# Minibinder designs against PqqD

The target was coenzyme PQQ synthesis protein D (PqqD) from Actinokineospora.

Target sequence: MTLRLRPGVTIHESGDQAILLGTGRDAAYWRLNGTAKQMVTLLLDGRDVEAVVTATTALVAADAAVVRRDVENLVTALVDAKLAEDVG

Starting binder sequence: HVSKEAKKELLGLLTKLALQTADVADKVRNSPDEEIKRRLERILRILGRAIVRVYGMPELPEEDFREGMRIYREMKREHEEVARIVAAQ

The predicted pose of the binder on its target:
């Protein structure tokens, strides 16, 4: 799986948060905080899901299965919101 | 055209306000007050369009900078009003 932002979607950071912004009449937005911002950043850098899970569990001392579910749910939500696409 | 520093400052102001407004929108996600939710959505839509427009101009014309600052000031006022109403609920 390779995640990319859809054409016209940009990411904008402030502190430990970020916001994804789409374009067009029905432009969607999505706030990313803390761990979610890191997960998306790593995915957009080309890391696969398992690499993201490993990096995240190292930071937040969380169960890998829970983190994996969170990563997968986040990807699904971004794709459903038409902010990202799986190109792989 | 304005300096790269001025453009970066404007983007920072707009983005910070958008994130603050998104915070308020999250707090009222389950509220039955549809008017408050519509006002927050409008603020976010206007800020989002301004951010994307400014971001997409490598060299920001002075008139677009002034328009961006006008939008920021107007939306900051709207945000503060809505946030005050939400805090009173």
């Amino acid at each position: 799986m390779t995640l990319r932002l859809r054409p016209g979607v940009t990411i904008h950071e402030s502190g430990d948060q970020a916001i994804l912004l789409g374009t067009g009449r029905d432009a969607a937005y999505w706030r990313l905080n803390g761990t979610a911002k890191q997960m998306v950043t790593l995915l957009l850098d080309g890391r696969d899901v398992e690499a993201v899970v490993t990096a995240t569990t190292a930071l937040v001392a969380a169960d890998a299965a829970v983190v994996r579910r969170d990563v997968e749910n986040l990807v699904t939500a971004l794709v459903d919101a038409k902010l990202a696409e799986d190109v792989g | 055209h304005v300096s790269k520093e001025a453009k970066k400052e404007l983007l920072g102001l707009l983005t910070k306000l958008a994130l603050q407004t998104a915070d308020v929108a999250d707090k009222v996600r389950n509220s039955p007050d549809e008017e408050i939710k519509r006002r927050l959505e409008r603020i976010l839509r206007i800020l989002g369009r301004a951010i994307v427009r400014v971001y997409g101009m490598p060299e920001l014309p002075e008139e677009d900078f002034r328009e961006g600052m006008r939008i920021y000031r107007e939306m900051k006022r709207e945000h503060e009003e809505v946030a005050r109403i939400v805090a009173a609920q």

All structures here were predicted, and all changes in binding were computed from them rather than measured.

## 1. Asp26→Glu + Tyr55→Ala

The starting binder was the first reference, meaning the best design so far. Its Asp26, on helix 1, formed a salt bridge with target Arg31, while Tyr55, on helix 2, lay against target Thr10 and His12. The design ranked worse and was dropped. No reliable pose emerged, so either the longer acid or the missing ring may have been responsible.

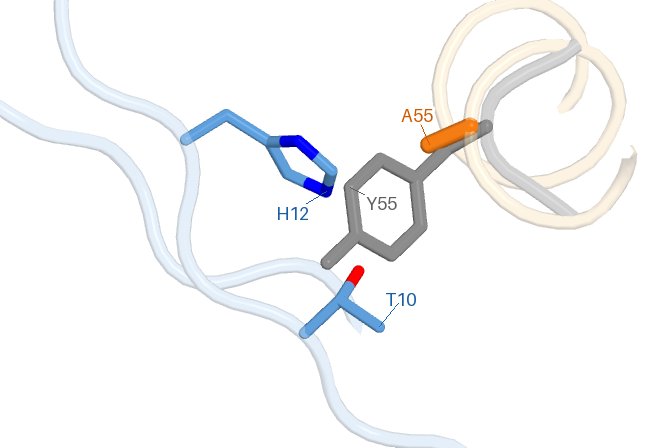
Tyr55→Ala beside target Thr10 and His12, with the old side chain gray, the new one orange and target residues blue. Only one of the repeated predictions is pictured each time, with dashes for its possible hydrogen bonds; some don't hold up in repeat predictions, and the text doesn't count them.

## 2. Leu19→Asn + Asp26→Glu + Ile51→His

On helix 1, binder Leu19 sat among target Ser14, Gln17, Ile19 and Arg31, and Asp26 paired with that arginine. Ile51, on helix 2, touched target His12 and Leu21. Predicted affinity fell sharply, and the binder could not be placed with confidence. Making two hydrophobic contact residues polar plausibly raised the cost of burying them, though neither was tested separately.

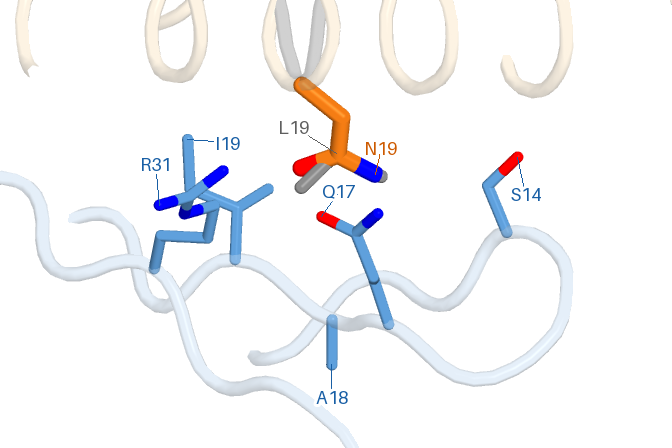
Leu19→Asn laid onto the reference pose, near target Ser14, Gln17, Ile19 and Arg31.

## 3. Lys16→Arg

Binder Lys16, on helix 1, only grazed target Ser14. With arginine, which keeps the charge in a broader end group, predicted binding was reduced. The new pose was uncertain, and the marginal original contact did not explain the loss.

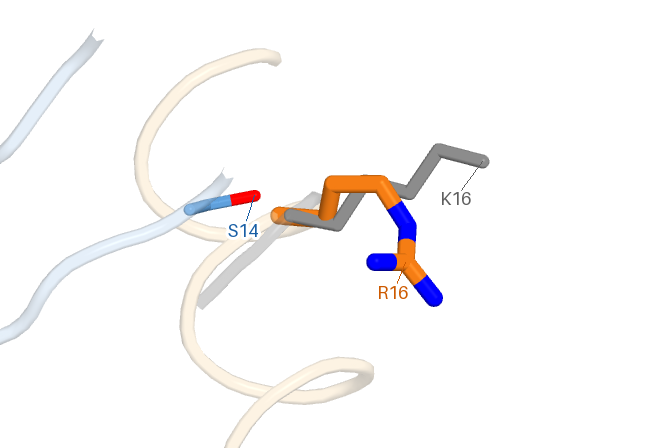
Lys16→Arg next to target Ser14.

## 4. Gly56→Lys

Binder Gly56, on helix 2, had no consistent contact with the target. The design ranked better and became the reference. Lys56 merely brushed target Thr10, which seemed too little to account for the gain. Lysine favors a helix more than glycine does, so it may have steadied this end of helix 2.

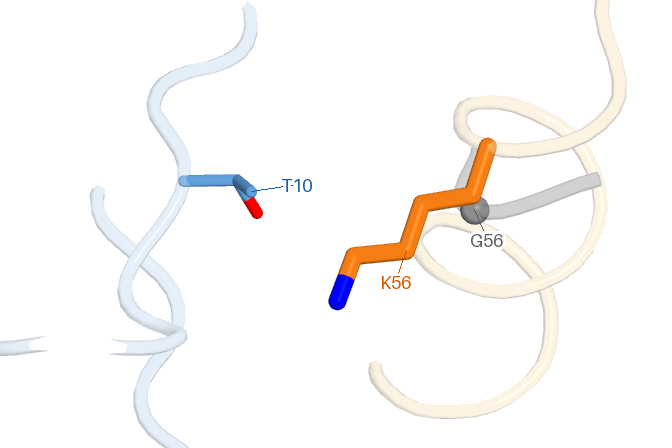
Gly56→Lys near target Thr10.

## 5. Lys16→Gln + Asp23→Pro + Tyr55→Asn

Binder Lys16 skimmed target Ser14, Asp23 on helix 1 made a salt bridge to target Arg31, and Tyr55 covered target Thr10 and His12. Together, the replacements were expected to reduce affinity, and none was kept.

Gln16 stayed marginal, Pro23 touched target Arg31 without a charge to pair with it, and Asn55 made no lasting contact. Binder Ala25 and Asp26 gained contacts with target Tyr29, while Ile51 and Val52 left target Leu21. The lost helix 2 packing, the lost salt bridge and a helix-disrupting proline were all plausible causes.

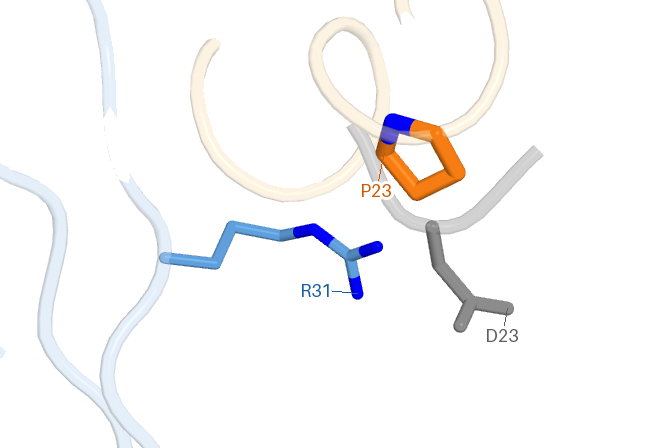
Asp23→Pro beside target Arg31.

## 6. Ile51→Phe

Binder Ile51 rested against target His12 and Leu21. Phenylalanine there ranked worse than the reference. The pose shifted, and Phe51 kept only the histidine contact. Binder Val52 moved from target Leu21 to Thr10, and binder Tyr55 lost both its partners, although helix 1 gained contacts with target Tyr29. The rigid ring was probably too bulky for helix 2 to sit as before.

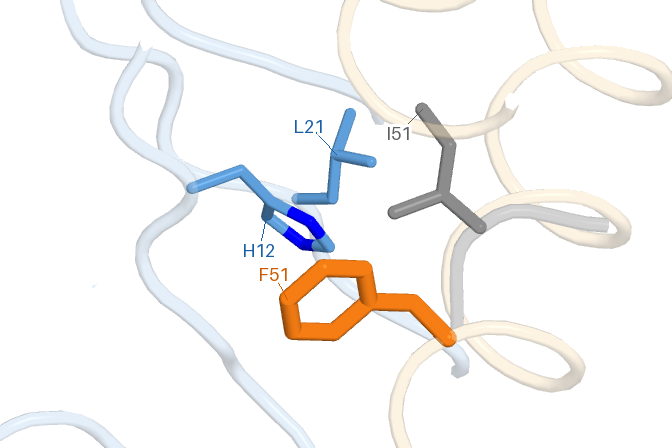
Ile51→Phe with target His12 and Leu21.

## 7. Leu19→Phe + Asp23→Glu + Leu44→Ile

Binder Leu19 contacted target Gln17, Ile19 and Arg31, and Asp23 was salt-bridged to the same arginine. Leu44, on helix 2, leaned on target Tyr29. Predicted binding was greatly reduced, with no dependable pose to inspect. Each replacement preserved hydrophobicity or charge, which suggested a problem of shape without showing where it lay.

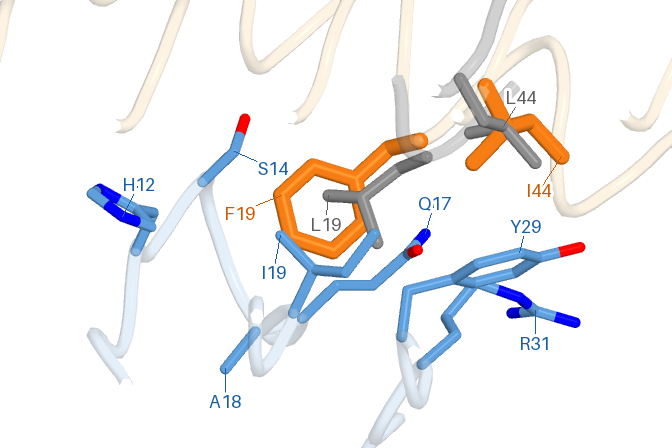
Leu19→Phe + Leu44→Ile, with target residues including Gln17, Ile19, Tyr29 and Arg31.

## 8. Asp23→Glu

Binder Asp23, a salt-bridge partner of target Arg31, was lengthened by one methylene group. Predicted affinity rose, and Glu23 joined Lys56 in the reference.

Glu23 lay against target Arg31 and no longer formed the salt bridge. Binder Leu19 now also reached target Ala18, and binder Ala22 met target Arg31. The longer side chain may have let helix 1 settle more snugly. The result also pointed to the other two replacements as the likelier trouble in design 7.

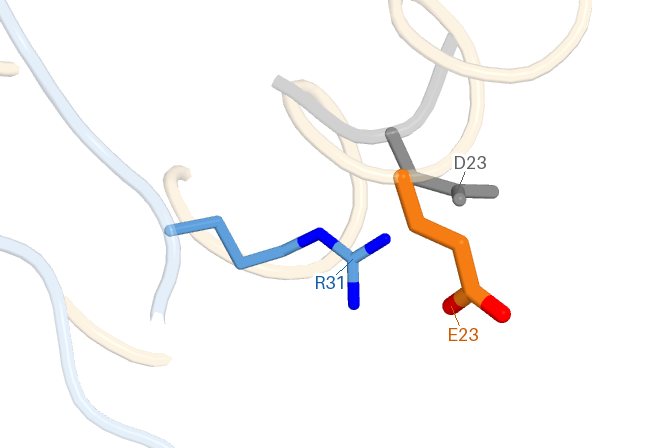
Asp23→Glu beside target Arg31.

## 9. Thr15→Lys + Lys16→Ser + Asp26→Gln

Along binder helix 1, Thr15 touched target His12, Lys16 lightly brushed target Ser14, and Asp26 paired with target Arg31. The design ranked far worse, and its placement was unresolved. Neutral glutamine could not preserve the salt bridge, and a long lysine may have crowded the histidine, but their effects could not be separated.

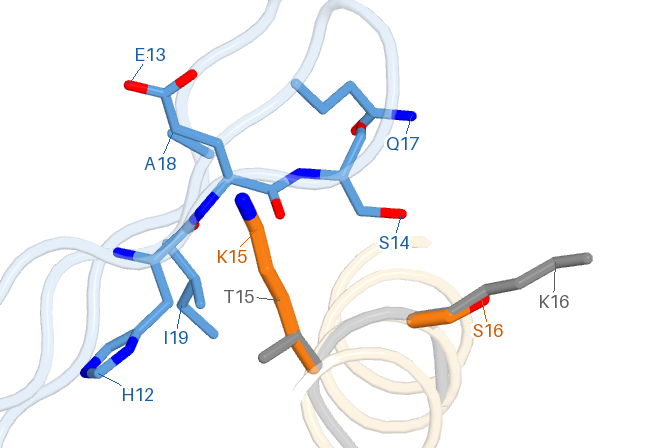
Thr15→Lys + Lys16→Ser laid onto the reference pose, with target residues including His12, Glu13 and Ser14.

## 10. Glu41→Arg

Binder Glu41, on helix 2, had no persistent partner on the target. Reversing its charge left predicted binding essentially unchanged, so the reference stood. Arg41 found no regular partner either, probably the reason it mattered so little. Elsewhere, binder Asp26 gained a hydrogen bond to target Tyr29, and binder Leu19 lost touch with target Ala18.

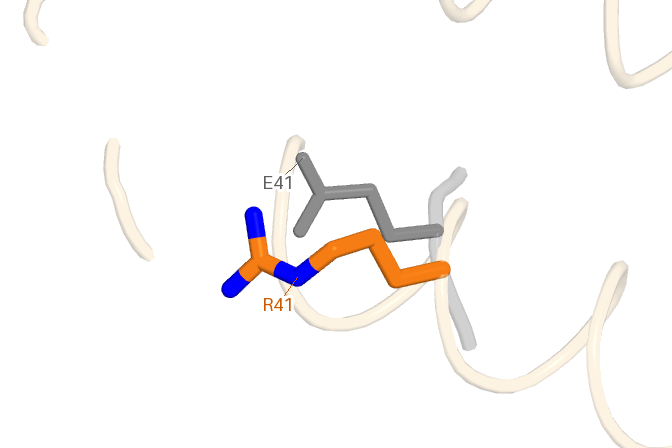
Glu41→Arg, with no target residue near enough to draw.

## 11. Leu19→Phe

Binder Leu19 was surrounded by target Ser14, Gln17, Ala18, Ile19 and Arg31. Predicted affinity fell steeply. Phe19 kept all these neighbors except the arginine, but helix 2 lost packing against target Leu21 and Thr10. New contacts with target Tyr29 and the backbone of target Thr23 did not compensate. The site seemed to suit leucine's size and shape, and this replacement could have been enough to explain design 7.

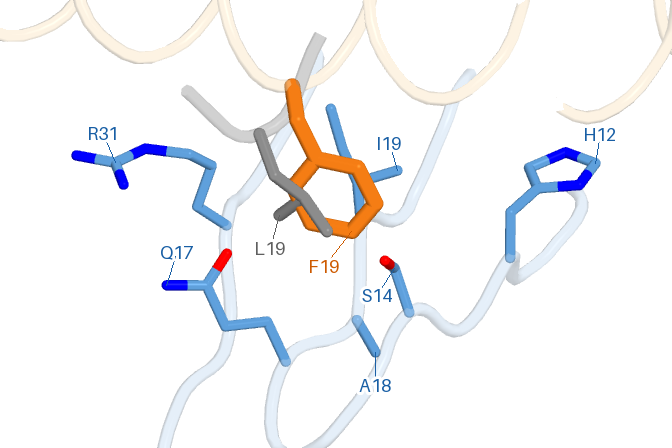
Leu19→Phe among target His12, Ser14, Gln17, Ala18, Ile19 and Arg31.

## 12. Leu44→Tyr

Binder Leu44 sat against target Tyr29. The replacement was expected to reduce affinity and was set aside. Tyr44 still met the target tyrosine, but on helix 1, Leu19 parted from target Ala18 and Ala22 from target Arg31. Accommodating the larger ring may have loosened the neighboring helix's fit.

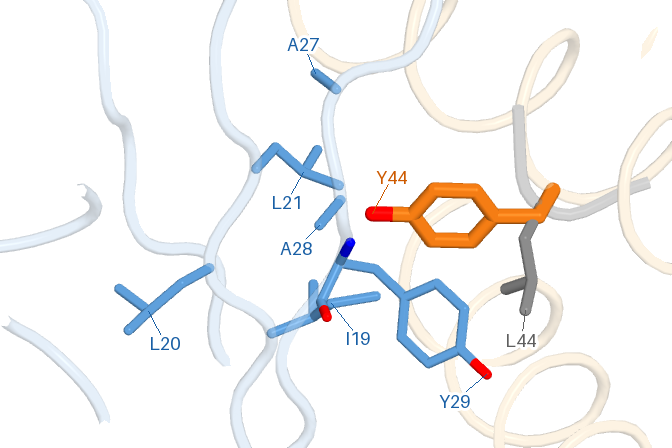
Leu44→Tyr, with target residues including Ile19, Leu21, Ala27 and Tyr29.

## 13. Ala25→Leu + Ile51→Leu + Tyr55→Glu

Binder Ala25, on helix 1, hardly reached target Tyr29. Ile51 touched target His12 and Leu21, and Tyr55 lay over target Thr10 and His12. Predicted binding was improved, and all three replacements entered the reference.

Leu25 now packed against target Tyr29, while Leu51 touched target His12 and Glu55 hydrogen-bonded to it. Binder Thr15 gained target Glu13 and Ser14, and binder Ala18 gained target Ile19. Binder Leu19 and Val52 lost target Ser14 and Leu21, respectively. Fuller cover for the tyrosine and a polar partner for the histidine could both have helped, but no replacement was isolated.

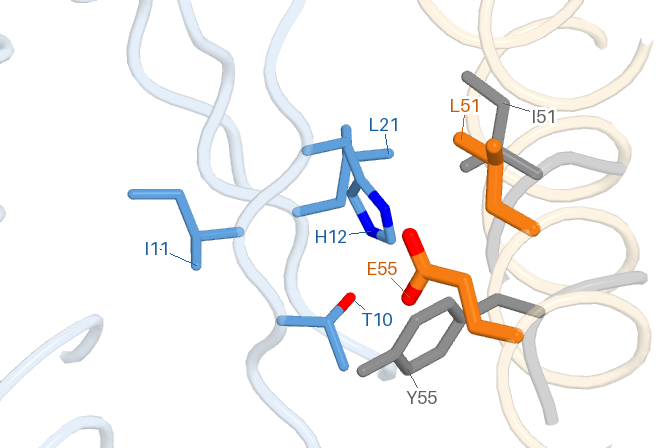
Ile51→Leu + Tyr55→Glu near target Thr10, Ile11, His12 and Leu21.

## 14. Glu41→Arg + Gly48→Ala

In this reference, binder Glu41 touched target Ala27, and Gly48, also on helix 2, made only glancing contact with target Leu21. The pair ranked better and was carried forward.

Arg41 kept the contact with target Ala27, and Ala48 settled against target Leu21. A hydrogen bond from binder Arg29 to target Tyr29 was lost. Alanine's methyl group may have filled a gap and stiffened the helix. Arg41 had made little difference in design 10, but it now touched the target, so a contribution from it remained possible.

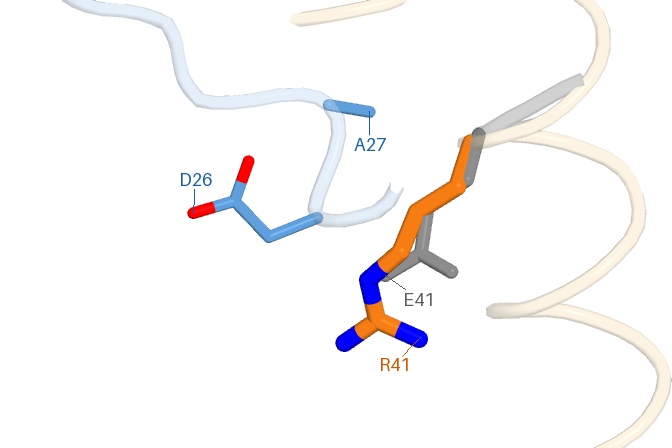
Glu41→Arg beside target Asp26 and Ala27.

## 15. Leu25→His + Leu51→Tyr + Glu55→Ala

Binder Leu25 covered target Tyr29, while Leu51 touched target His12 and Glu55 hydrogen-bonded to it. A large fall in predicted affinity followed.

His25 both touched and hydrogen-bonded to the target tyrosine, and Tyr51 stayed on the target histidine, but Ala55 had no stable contact. Among other changes, binder Ala18 left target Ile19. New hydrogen bonds apparently did not offset some combination of the missing glutamate, a more polar position 25 and a ring at 51, where phenylalanine had also ranked worse.

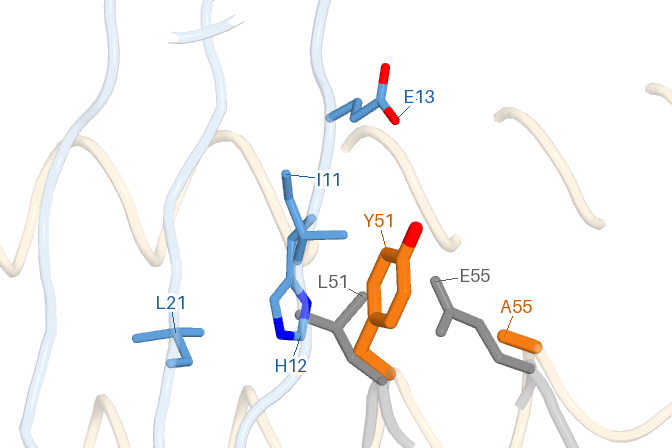
Leu51→Tyr + Glu55→Ala near target Ile11, His12, Glu13 and Leu21.

## 16. Lys16→Arg + Leu44→Glu

Binder Lys16 just reached target Ser14, and Leu44 rested on target Tyr29. Against the reference, the design ranked far worse. Both new residues kept those partners, but the binder moved. Its Ala18 and Ala48 came onto target Tyr29, and helix 1 lost contacts with target Glu13, Ser14 and Ile19. A carboxylate was probably a poor substitute for leucine against an aromatic ring, though Arg16 had been unfavorable alone and may have added to the loss.

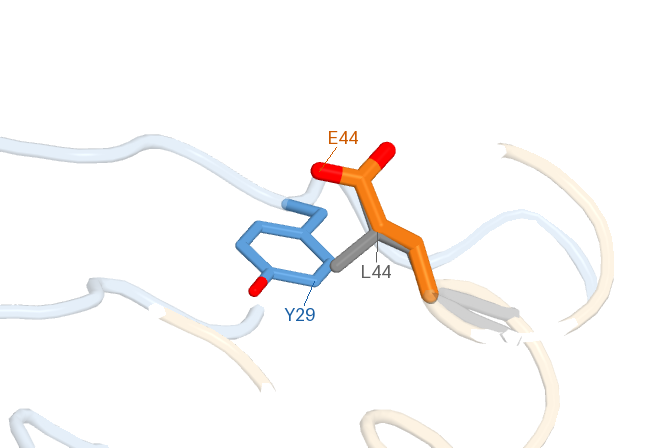
Leu44→Glu beside target Tyr29, with the old binder laid onto the new pose.

## 17. Asp26→Val

Binder Asp26 touched and hydrogen-bonded to target Tyr29 and formed a salt bridge with target Arg31. Predicted binding was reduced. Val26 scarcely contacted either residue. Although similar in size to aspartate, valine could make neither polar interaction, which likely explained the result.

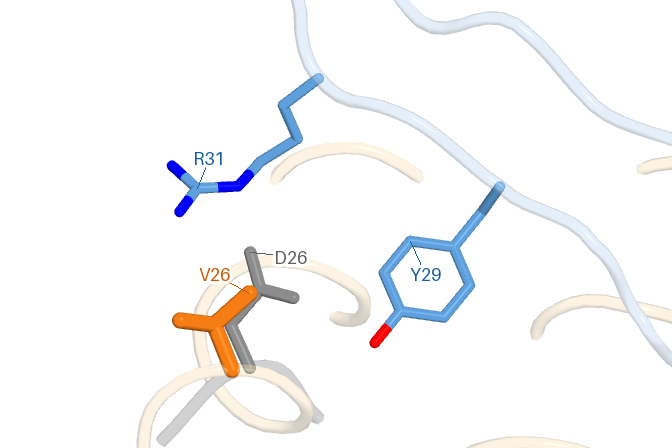
Asp26→Val with target Tyr29 and Arg31.

## 18. Ala22→Arg

Binder Ala22, on helix 1, lay against target Tyr29 and Arg31. Arginine was expected to reduce affinity greatly and was not kept. No trustworthy pose was found. Presumably the long side chain had too little room, and its positive charge may have repelled the target arginine.

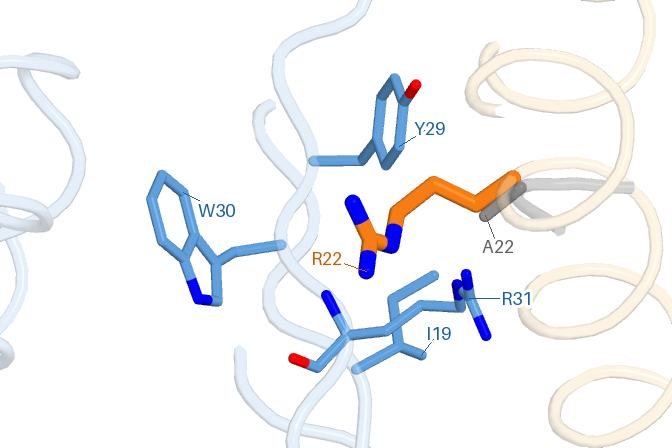
Ala22→Arg laid onto the reference pose, near target Ile19, Tyr29, Trp30 and Arg31.

## The final design

Design 14 was the best overall and ranked far better than the start. It carried Asp23→Glu + Ala25→Leu + Glu41→Arg + Gly48→Ala + Ile51→Leu + Tyr55→Glu + Gly56→Lys.

Final binder sequence: HVSKEAKKELLGLLTKLALQTAEVLDKVRNSPDEEIKRRLRRILRILARALVRVEKMPELPEEDFREGMRIYREMKREHEEVARIVAAQ

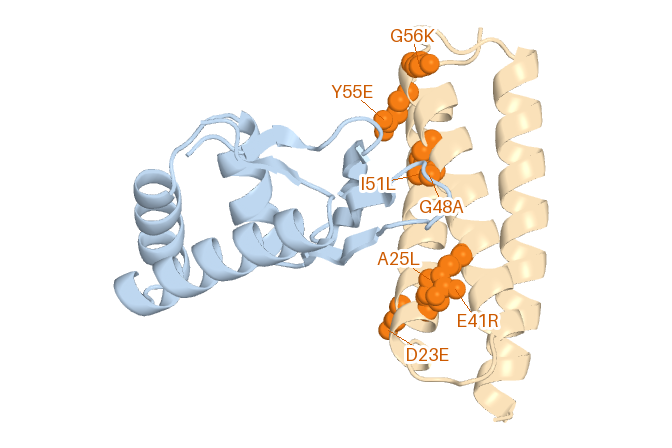
The whole final complex, with the target pale blue, the binder pale orange and side chains that differ from the start as orange spheres.

## What the predictions favored

The predictions favored two helices fitted closely against the target's strands. On binder helix 1, they preferred leucine at 19 against target Gln17, Ile19 and Arg31, a small alanine at 22 against target Tyr29 and Arg31, and aspartate at 26 bonding to those last two. Glutamate ranked above aspartate at 23, even without the salt bridge. Binder Leu25, adopted within a group of replacements, added hydrophobic cover for target Tyr29, while Thr15 and Ala18 extended the contact surface.

On binder helix 2, the favored combination put Leu44 on target Tyr29, Ala48 on target Leu21, Val52 on target Thr10, and both Leu51 and the hydrogen-bonding Glu55 on target His12. Lysine was preferred to glycine at 56, possibly for helix stability.

The clearest things to avoid, each tested alone, were aromatic rings at binder positions 19, 44 and 51, arginine at 16 or 22, and valine at 26. Polar side chains at 19 or 44, proline at 23, and glutamate or glutamine at 26 also looked unfavorable, but were seen only alongside other replacements.